# Nanobody substitutions against a SnoaL-like protein from Nocardioides

The target was a SnoaL-like domain-containing protein from Nocardioides.

Target sequence: MPRLPPVDRLDLDDLVHRYAVLVDQRAFTAVGELFTPDAELVLPDPPTSLRPTVEVRGRDAVIGALGRLTGFAATFHAVVGRVADADPGDPDRATGRVACEAHHVSVDEDGRARDLTWYLHYDDAYARIDDRWLIARRALSVDVIATGPVRKVRADG

Starting nanobody, numbered sequentially along the chain: EVQLQASGGGLVQPGGSLRLSCAASGIISKLFSMSWYRQAPGKQREVVATIMVLSMTDYQDSVEGRFTISRDMAKNTVYLQMNSLKPEDTAVYFCNAAKGSNGKDSYWGQGTQVTVSS

Co-folded model of the target and the binder:
């Protein structure tokens, strides 16, 4: 397998974790800056498919799609594994696979909280542009959907 | 404002199928969720299925695997495909739409009767 230089491994690791941190912080403009201008985010459509089938193209569209997560009381993206591989023909390209537990907490009108969790993998394509590694394509496959009650959600104030 | 029109109820034999539709007057892509509820005679209204942003779905345990909620953004319509129907599924079914996860600013449609009987 082609090896990534150590500094590129560190930068790609930061990129993957930065996505998760910023989404949960609702910093969606900053999340968009992690993508190339013409990037592709491909989402599942759980009523019909747990595979990546819904294409979102372009930085602004990515921001818009992820911004809908503000409707949840909280989200928590737990990155639990990551691998990245160099493109053997292009040192400014790489691929990755990321395992994530994506938690989405909603609260109903009676105040009851519930967690909807996607156990998912990202299949990523990365590109280095102007000395910065960015996400060129991220495809989400959901392996397991779990739901459950939540006792307490922190109110930030 | 969002107005909801539910349809597709009827009489069906056990093991049969029905598809409920809930047409919305507003753009459903701006909503947090749309849900189907049901109310059987003498019982409290209960949530059956919910579809949320990014097509996330949740189901009552008793209908999991038998019912499928879906939506068509172009038609502003949410569907409930009900398969393997049982007499216990007999109820008036209502659709609901909510703008946020806190349950505020929700809207209800009129009910449609589903009867599962031999």
């Amino acid at each position: 397998m082609p090896r990534l230089p150590p500094v590129d491994r560190l930068d790609l690791d930061d990129l993957v974790h930065r996505y998760a941190v910023l989404v949960d912080q609702r910093a969606f403009t900053a999340v968009g800056e992690l993508f190339t201008p013409d990037a592709e985010l491909v989402l599942p459509d759980p009523p019909t498919s747990l595979r990546p089938t819904v294409e979102v193209r372009g930085r602004d569209a990515v921001i818009g799609a992820l911004g809908r997560l503000t409707g949840f009381a909280a989200t928590f993206h737990a990155v639990v594994g990551r691998v990245a591989d160099a493109d053997p023909g292009d040192p400014d390209r790489a691929t990755g696979r990321v395992a994530c537990e994506a938690h989405h907490v909603s609260v109903d009108e009676d105040g009851r909280a519930r967690d909807l969790t996607w156990y998912l993998h990202y299949d990523d394509a990365y590109a280095r542009i102007d000395d910065r590694w960015l996400i060129a394509r991220r495809a989400l496959s959901v392996d397991v959907i779990a739901t459950g009650p939540v006792r307490k959600v922190r109110a930030d104030g | 404002e969002v107005q909801l029109q539910a349809s597709g109820g009827g009489l069906v034999q056990p093991g049969g199928s029905l598809r409920l539709s809930c047409a919305a007057s507003g753009i459903i892509s701006k909503l947090f969720s749309m849900s189907w509820y049901r109310q059987a005679p003498g019982k409290q209204r209960e949530v059956v299925a919910t579809i949320m942003v990014l097509s996330m779905t949740d189901y009552q345990d008793s209908v999991e695997g038998r019912f499928t909620i879906s939506r068509d953004m172009a038609k502003n319509t949410v569907y409930l495909q009900m398969n393997s129907l049982k007499p216990e599924d007999t109820a008036v079914y209502f659709c609901n739409a909510a703008k946020g996860s806190n349950g505020k600013d929700s809207y209800w449609g009129q009910g449609t009767q589903v009867t599962v009987s031999s």

All structures and binding outcomes here are computational predictions, and none has been measured.

## CDR1 and CDR3 beside target Arg68 and Glu109

For L31F, the first trial, predicted binding held steady against the starting design, which served as the template (the best design so far). Binder Leu31 in CDR1 had only grazed target Arg68. Phe31 made a backbone hydrogen bond to that arginine, while binder Asp58 lost its packing against target Thr147. A backbone bond needs no aromatic ring, so the larger side chain apparently added little. Leu31 stayed.

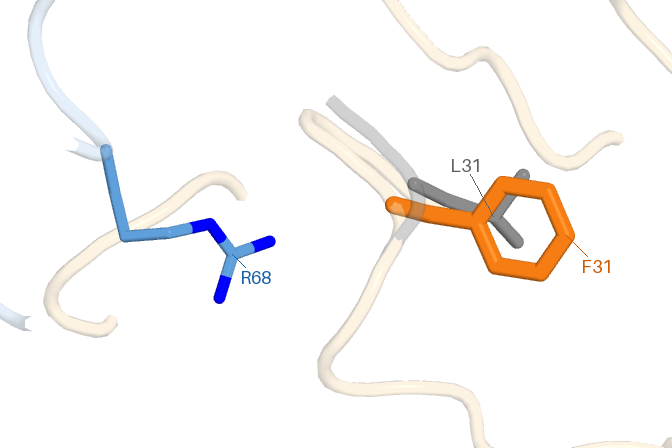
L31F beside target Arg68, with the old side chain in gray, the new one in orange and target residues in blue. Here and below, any dashes link polar atoms that lie close in one sampled model; the text follows the consensus of the predictions, so the two can differ.

S106G versus the template came out equivalent in the prediction. The binder's Ser106 in CDR3 had made only marginal contact with target Glu109, and glycine had no consistent contact at all. Nearby, binder Asn102 gained a main-chain hydrogen bond with Glu109. The serine seemed to contribute little in this template, but without an improvement the substitution was dropped.

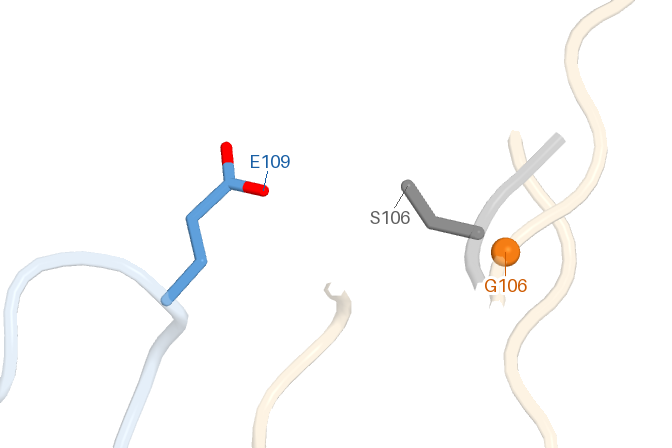
S106G near target Glu109.

## CDR2 and the surface around target Phe72

With M56I in place, the target was predicted to be engaged far worse than by the template. Binder Met56 in CDR2 had lain against target Phe72, His104, Leu116 and Trp118. Isoleucine touched the same four residues, and binder Thr68 even gained contact with target Pro47, so the contacts alone did not explain the drop.

Shape is a plausible reason. Methionine is long and flexible enough to settle between aromatic rings, whereas isoleucine branches next to the backbone and may touch the same neighbors while fitting them poorly. Met56 was retained.

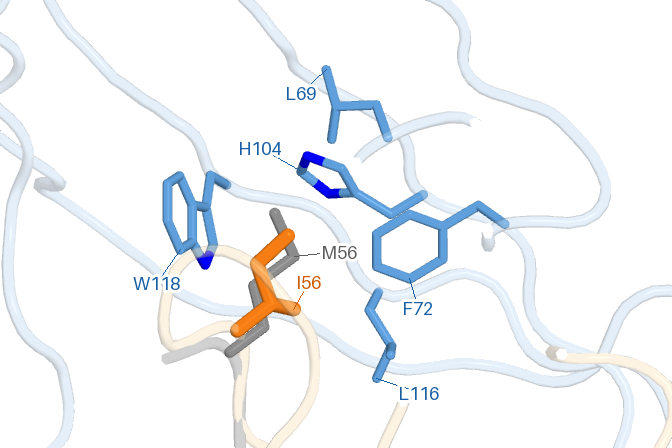
M56I among target Leu69, Phe72, His104, Leu116 and Trp118.

The S55Y variant was set against the template, and its modelled binding was inferior. Binder Ser55 had both touched and hydrogen-bonded to Asp45 in a target loop. Tyrosine spread across target Asp45, Pro46 and Val54 but gave up the hydrogen bond, and binder Asp58 lost contact with target Thr147. The added surface probably did not repay the loss of a short, well-placed hydroxyl beside a carboxylate, and serine stayed.

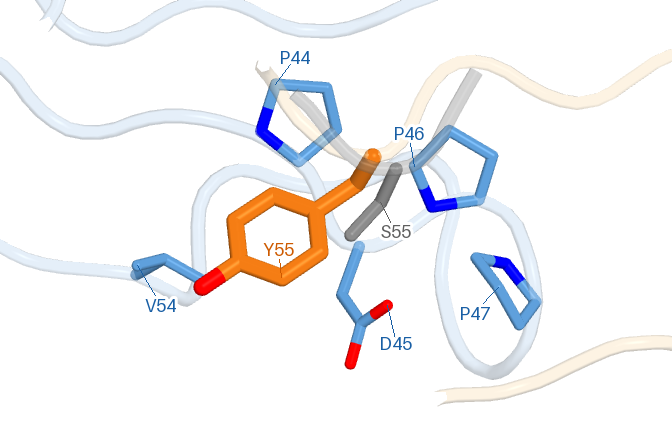
S55Y beside target Pro44, Asp45, Pro46, Pro47 and Val54.

For F32M, predicted binding was much lower. Binder Phe32 in CDR1 had rested on target Gly71, Phe72 and Ser106. The methionine variant could not be placed on the target with confidence, so there were no reliable new contacts to compare. A flat ring can lie close over glycine and against another aromatic ring, which a flexible chain may be unable to mimic. The template kept Phe32.

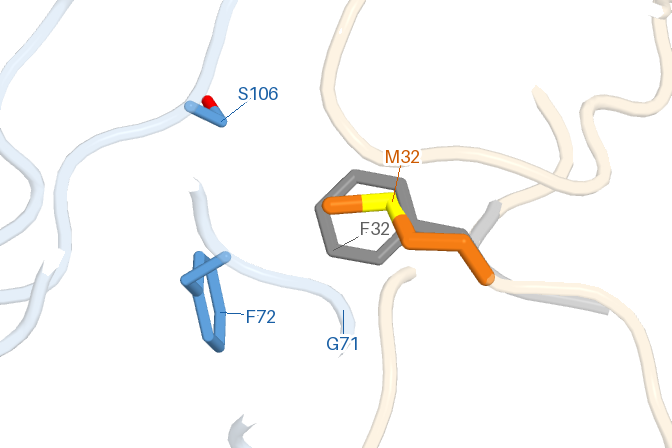
F32M with target Gly71, Phe72 and Ser106.

## The target strands and their connecting loop

G103P versus the template was computed to be equivalent. Binder Gly103 in CDR3 had brushed target Val107 and Glu109, while proline packed against target Asp108 and Glu109. The loop evidently tolerated a stiffer residue, but a nonpolar ring probably had little to gain against two acidic side chains. The substitution was not carried forward.

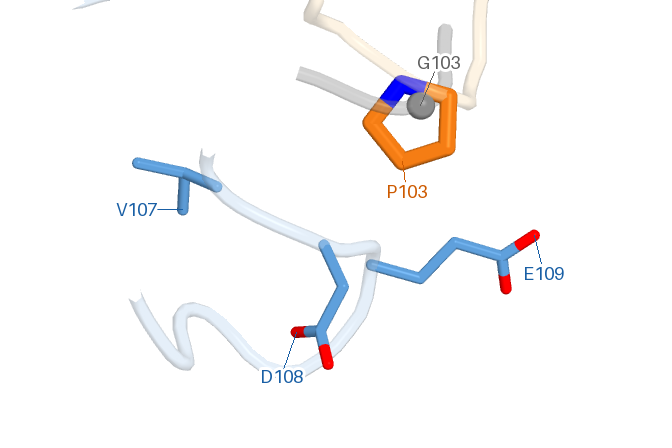
G103P near target Val107, Asp108 and Glu109.

With D58T in place, the target was engaged less well than by the template, according to the prediction. Binder Asp58 in CDR2 had formed a salt bridge with target Arg114 and packed against both that residue and target Thr147. Threonine traded all of this for contact with target Leu116. A neutral side chain cannot balance the arginine's charge, which was the likely cost. Asp58 remained.

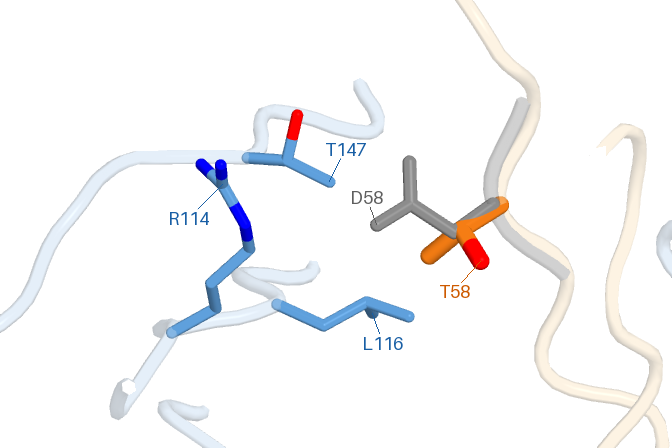
D58T beside target Arg114, Leu116 and Thr147.

## The target helix and its neighbors

The L54W variant was compared with the template, and its predicted binding was superior. Binder Leu54 in CDR2 had reached only Leu69 of the target. Tryptophan kept that contact and added Ala65 and Leu66 on the target helix, along with Leu43 and Trp118 on the target strands. It also hydrogen-bonded to the backbone of Ala65.

This suggested a hydrophobic pocket that leucine had left partly empty. An indole suits such a site because it offers a broad nonpolar surface plus an NH that can satisfy a backbone carbonyl. The L54W design became the template.

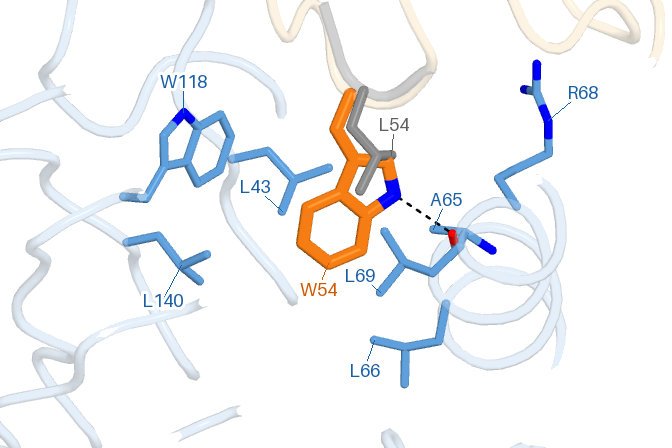
L54W among target Leu43, Ala65, Leu66, Arg68, Leu69, Trp118 and Leu140.

For F32N, modelled binding was lower than for the new template. Binder Phe32 had covered target Gly71 and Phe72, but asparagine reached only Gly71. The effect spread to CDR3, where binder Ser101 lost its hydrogen bonds to the Gly71 backbone and its contact with target Ser106. The ring may therefore have both packed on the target and helped position the neighboring loop. Phenylalanine was kept.

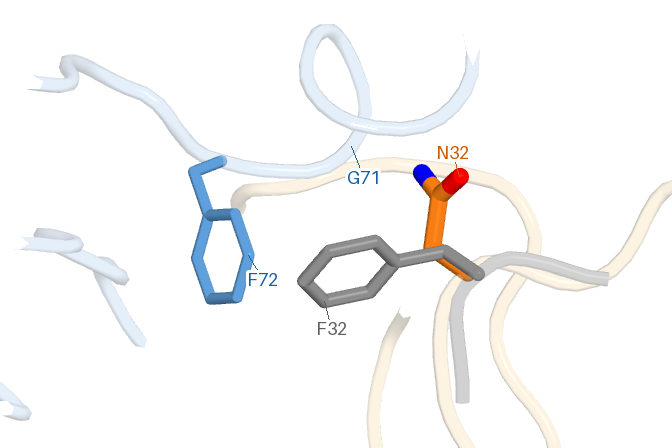
F32N against target Gly71 and Phe72.

## Either side of CDR2, and target Gly71

T57A versus the template was equivalent in predicted binding. Binder Thr57 had sat against target Pro47, whereas alanine lost that contact and only skimmed target Leu116. Neither threonine's hydroxyl nor its modest packing appeared to be worth much here. The template kept Thr57.

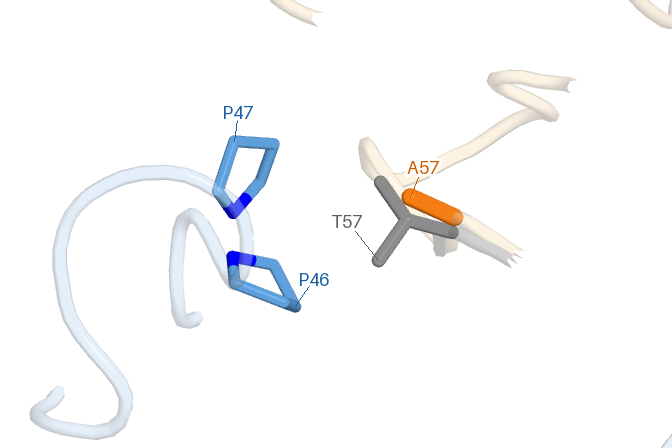
T57A near target Pro46 and Pro47.

With M52F in place, the target was expected to be engaged better than by the template. Binder Met52 in CDR2 had contacted only target Phe72, while phenylalanine also reached target Ser106 and Leu116. The rigid ring probably filled the space between these residues more completely.

New contacts appeared in the nanobody framework too. Binder Tyr37 packed on target Glu109 and hydrogen-bonded to its backbone, and binder Arg45 formed a salt bridge with target Asp110. Some of the benefit may thus have come from a small change in how the whole nanobody sat. The template now carried L54W+M52F.

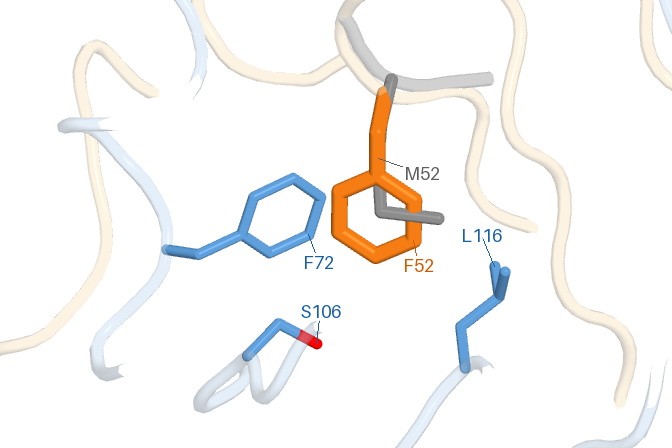
M52F against target Phe72, Ser106 and Leu116.

The G100N variant was set against this template, and its computed binding proved inferior. Binder residue 100 in CDR3 made only glancing contact with target Gly71, whether it was glycine or asparagine. The losses lay elsewhere: the salt bridge from binder Arg45 to target Asp110, and the packing of binder Asn96 on target Glu109 and of binder Ser101 on target Ala73. Glycine may have allowed a loop shape that a side chain disturbed, and it was retained.

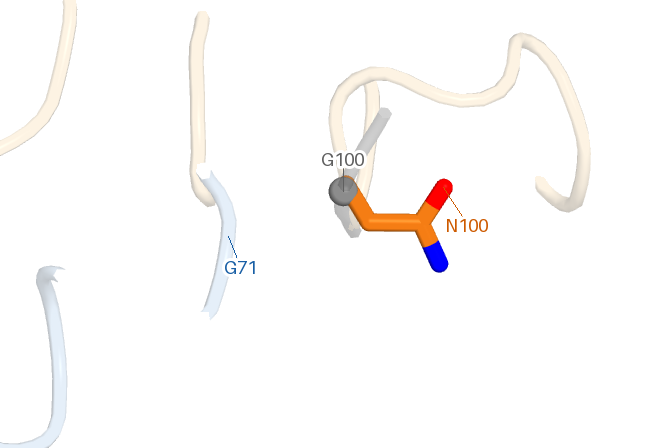
G100N near target Gly71.

For F32M, now tried on the L54W+M52F template, predicted binding was again far lower. This time the contacts could be compared, and Met32 kept target Gly71 but lost target Phe72. Binder Ser101 gained contact with Phe72 while losing its hydrogen bonds to the Gly71 backbone, and binder Asn96 came away from target Glu109.

Both a polar and a hydrophobic replacement had now weakened predicted binding, which pointed to the ring's shape as the important feature. The contacts did not explain why methionine cost more than asparagine had. Phe32 stayed.

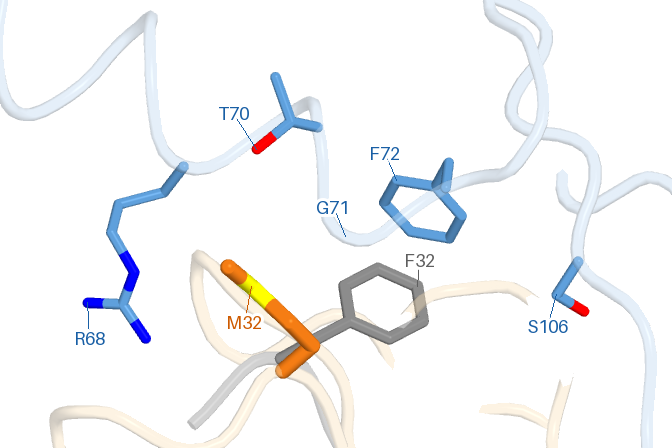
F32M with target Arg68, Thr70, Gly71, Phe72 and Ser106.

## CDR2 at target Pro47 and the helix

T57I versus the template was predicted to be stronger. In this template, binder Thr57 had only lightly touched target Pro47 and Leu116. Isoleucine packed against Pro47, binder Asp58 gained packing on target Arg114, and binder Arg45 added a backbone hydrogen bond with target Arg112.

Isoleucine keeps threonine's branching but replaces the hydroxyl with a larger hydrocarbon group, a good match for a proline ring. That fitted the earlier alanine result, since threonine apparently offered little to lose while a bigger nonpolar side chain had something to gain. T57I joined the template.

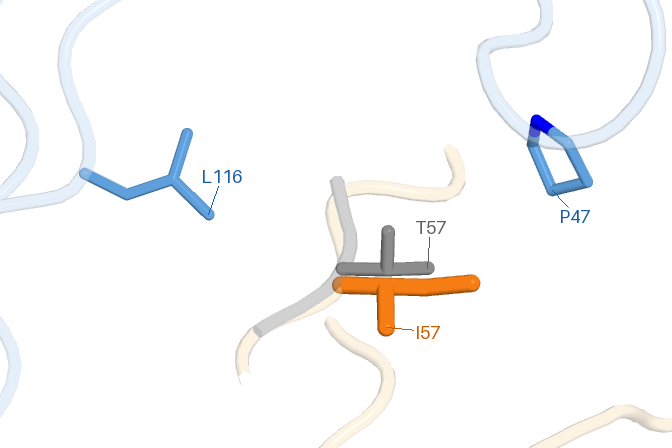
T57I beside target Pro47 and Leu116.

With the reversion W54L in place, the target was predicted to be engaged worse than by the template. Leucine again reached only target Leu69, giving up tryptophan's contacts with target Leu43, Ala65, Leu66 and Trp118 and the hydrogen bond to Ala65. Binder Leu31 also lost its backbone hydrogen bond with target Arg68. Tryptophan therefore still appeared to matter alongside Phe52 and Ile57, and it was kept.

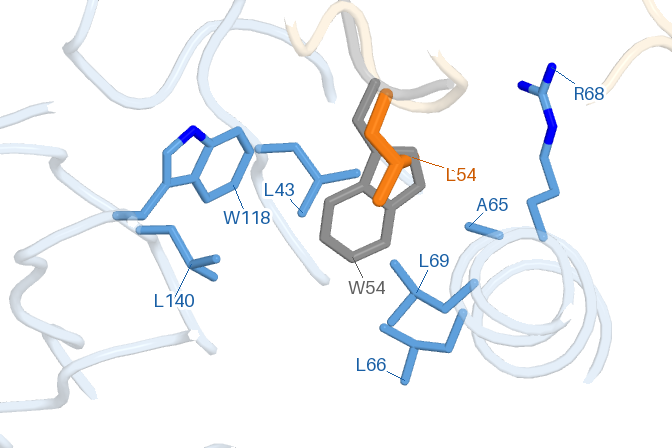
W54L among target Leu43, Ala65, Leu66, Arg68, Leu69, Trp118 and Leu140.

## What this target wants from a binder

The best design overall was M52F+L54W+T57I. It had a confidently modelled interface and was predicted to bind far better than the starting nanobody.

Final sequence: EVQLQASGGGLVQPGGSLRLSCAASGIISKLFSMSWYRQAPGKQREVVATIFVWSMIDYQDSVEGRFTISRDMAKNTVYLQMNSLKPEDTAVYFCNAAKGSNGKDSYWGQGTQVTVSS

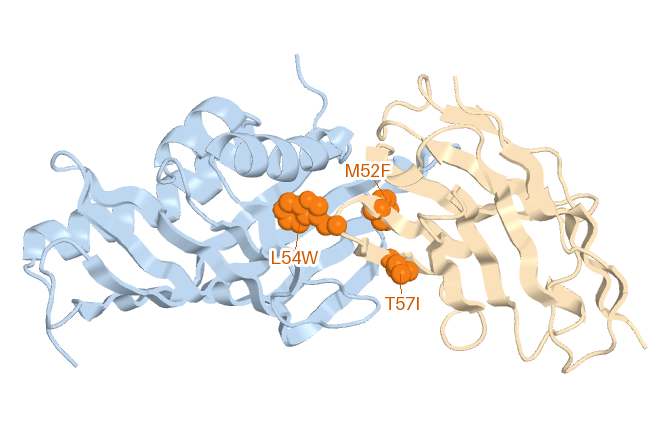
The whole final complex, with the target in pale blue, the binder in pale orange and the side chains that differ from the start as orange spheres.

The predictions favored a hydrophobic core built mainly from the binder's CDR2. Position 54 wanted tryptophan, filling the space between the target's helix and strands and bonding to its Ala65 backbone. Target Phe72 was best surrounded by aromatic rings at binder positions 32 and 52 and an unbranched methionine at 56. At binder position 57, isoleucine suited target Pro47.

Around that core, the predictions favored specific polar partners: binder Ser55 for target Asp45, and binder Asp58 for target Arg114. Binder Gly100 seemed to support the CDR3 shape that let Ser101 contact the target near Gly71. Framework Tyr37 and Arg45 reached target Glu109 and Asp110, although neither was varied directly.

The changes to avoid, by these predictions, were removing the ring at binder position 32, branching at 56, shrinking 54, adding bulk at 55 or 100, and neutralizing 58. The substitutions tried at binder positions 31, 103 and 106 made little difference. Extra size was favored where it met nonpolar target surface without costing an existing hydrogen bond or salt bridge.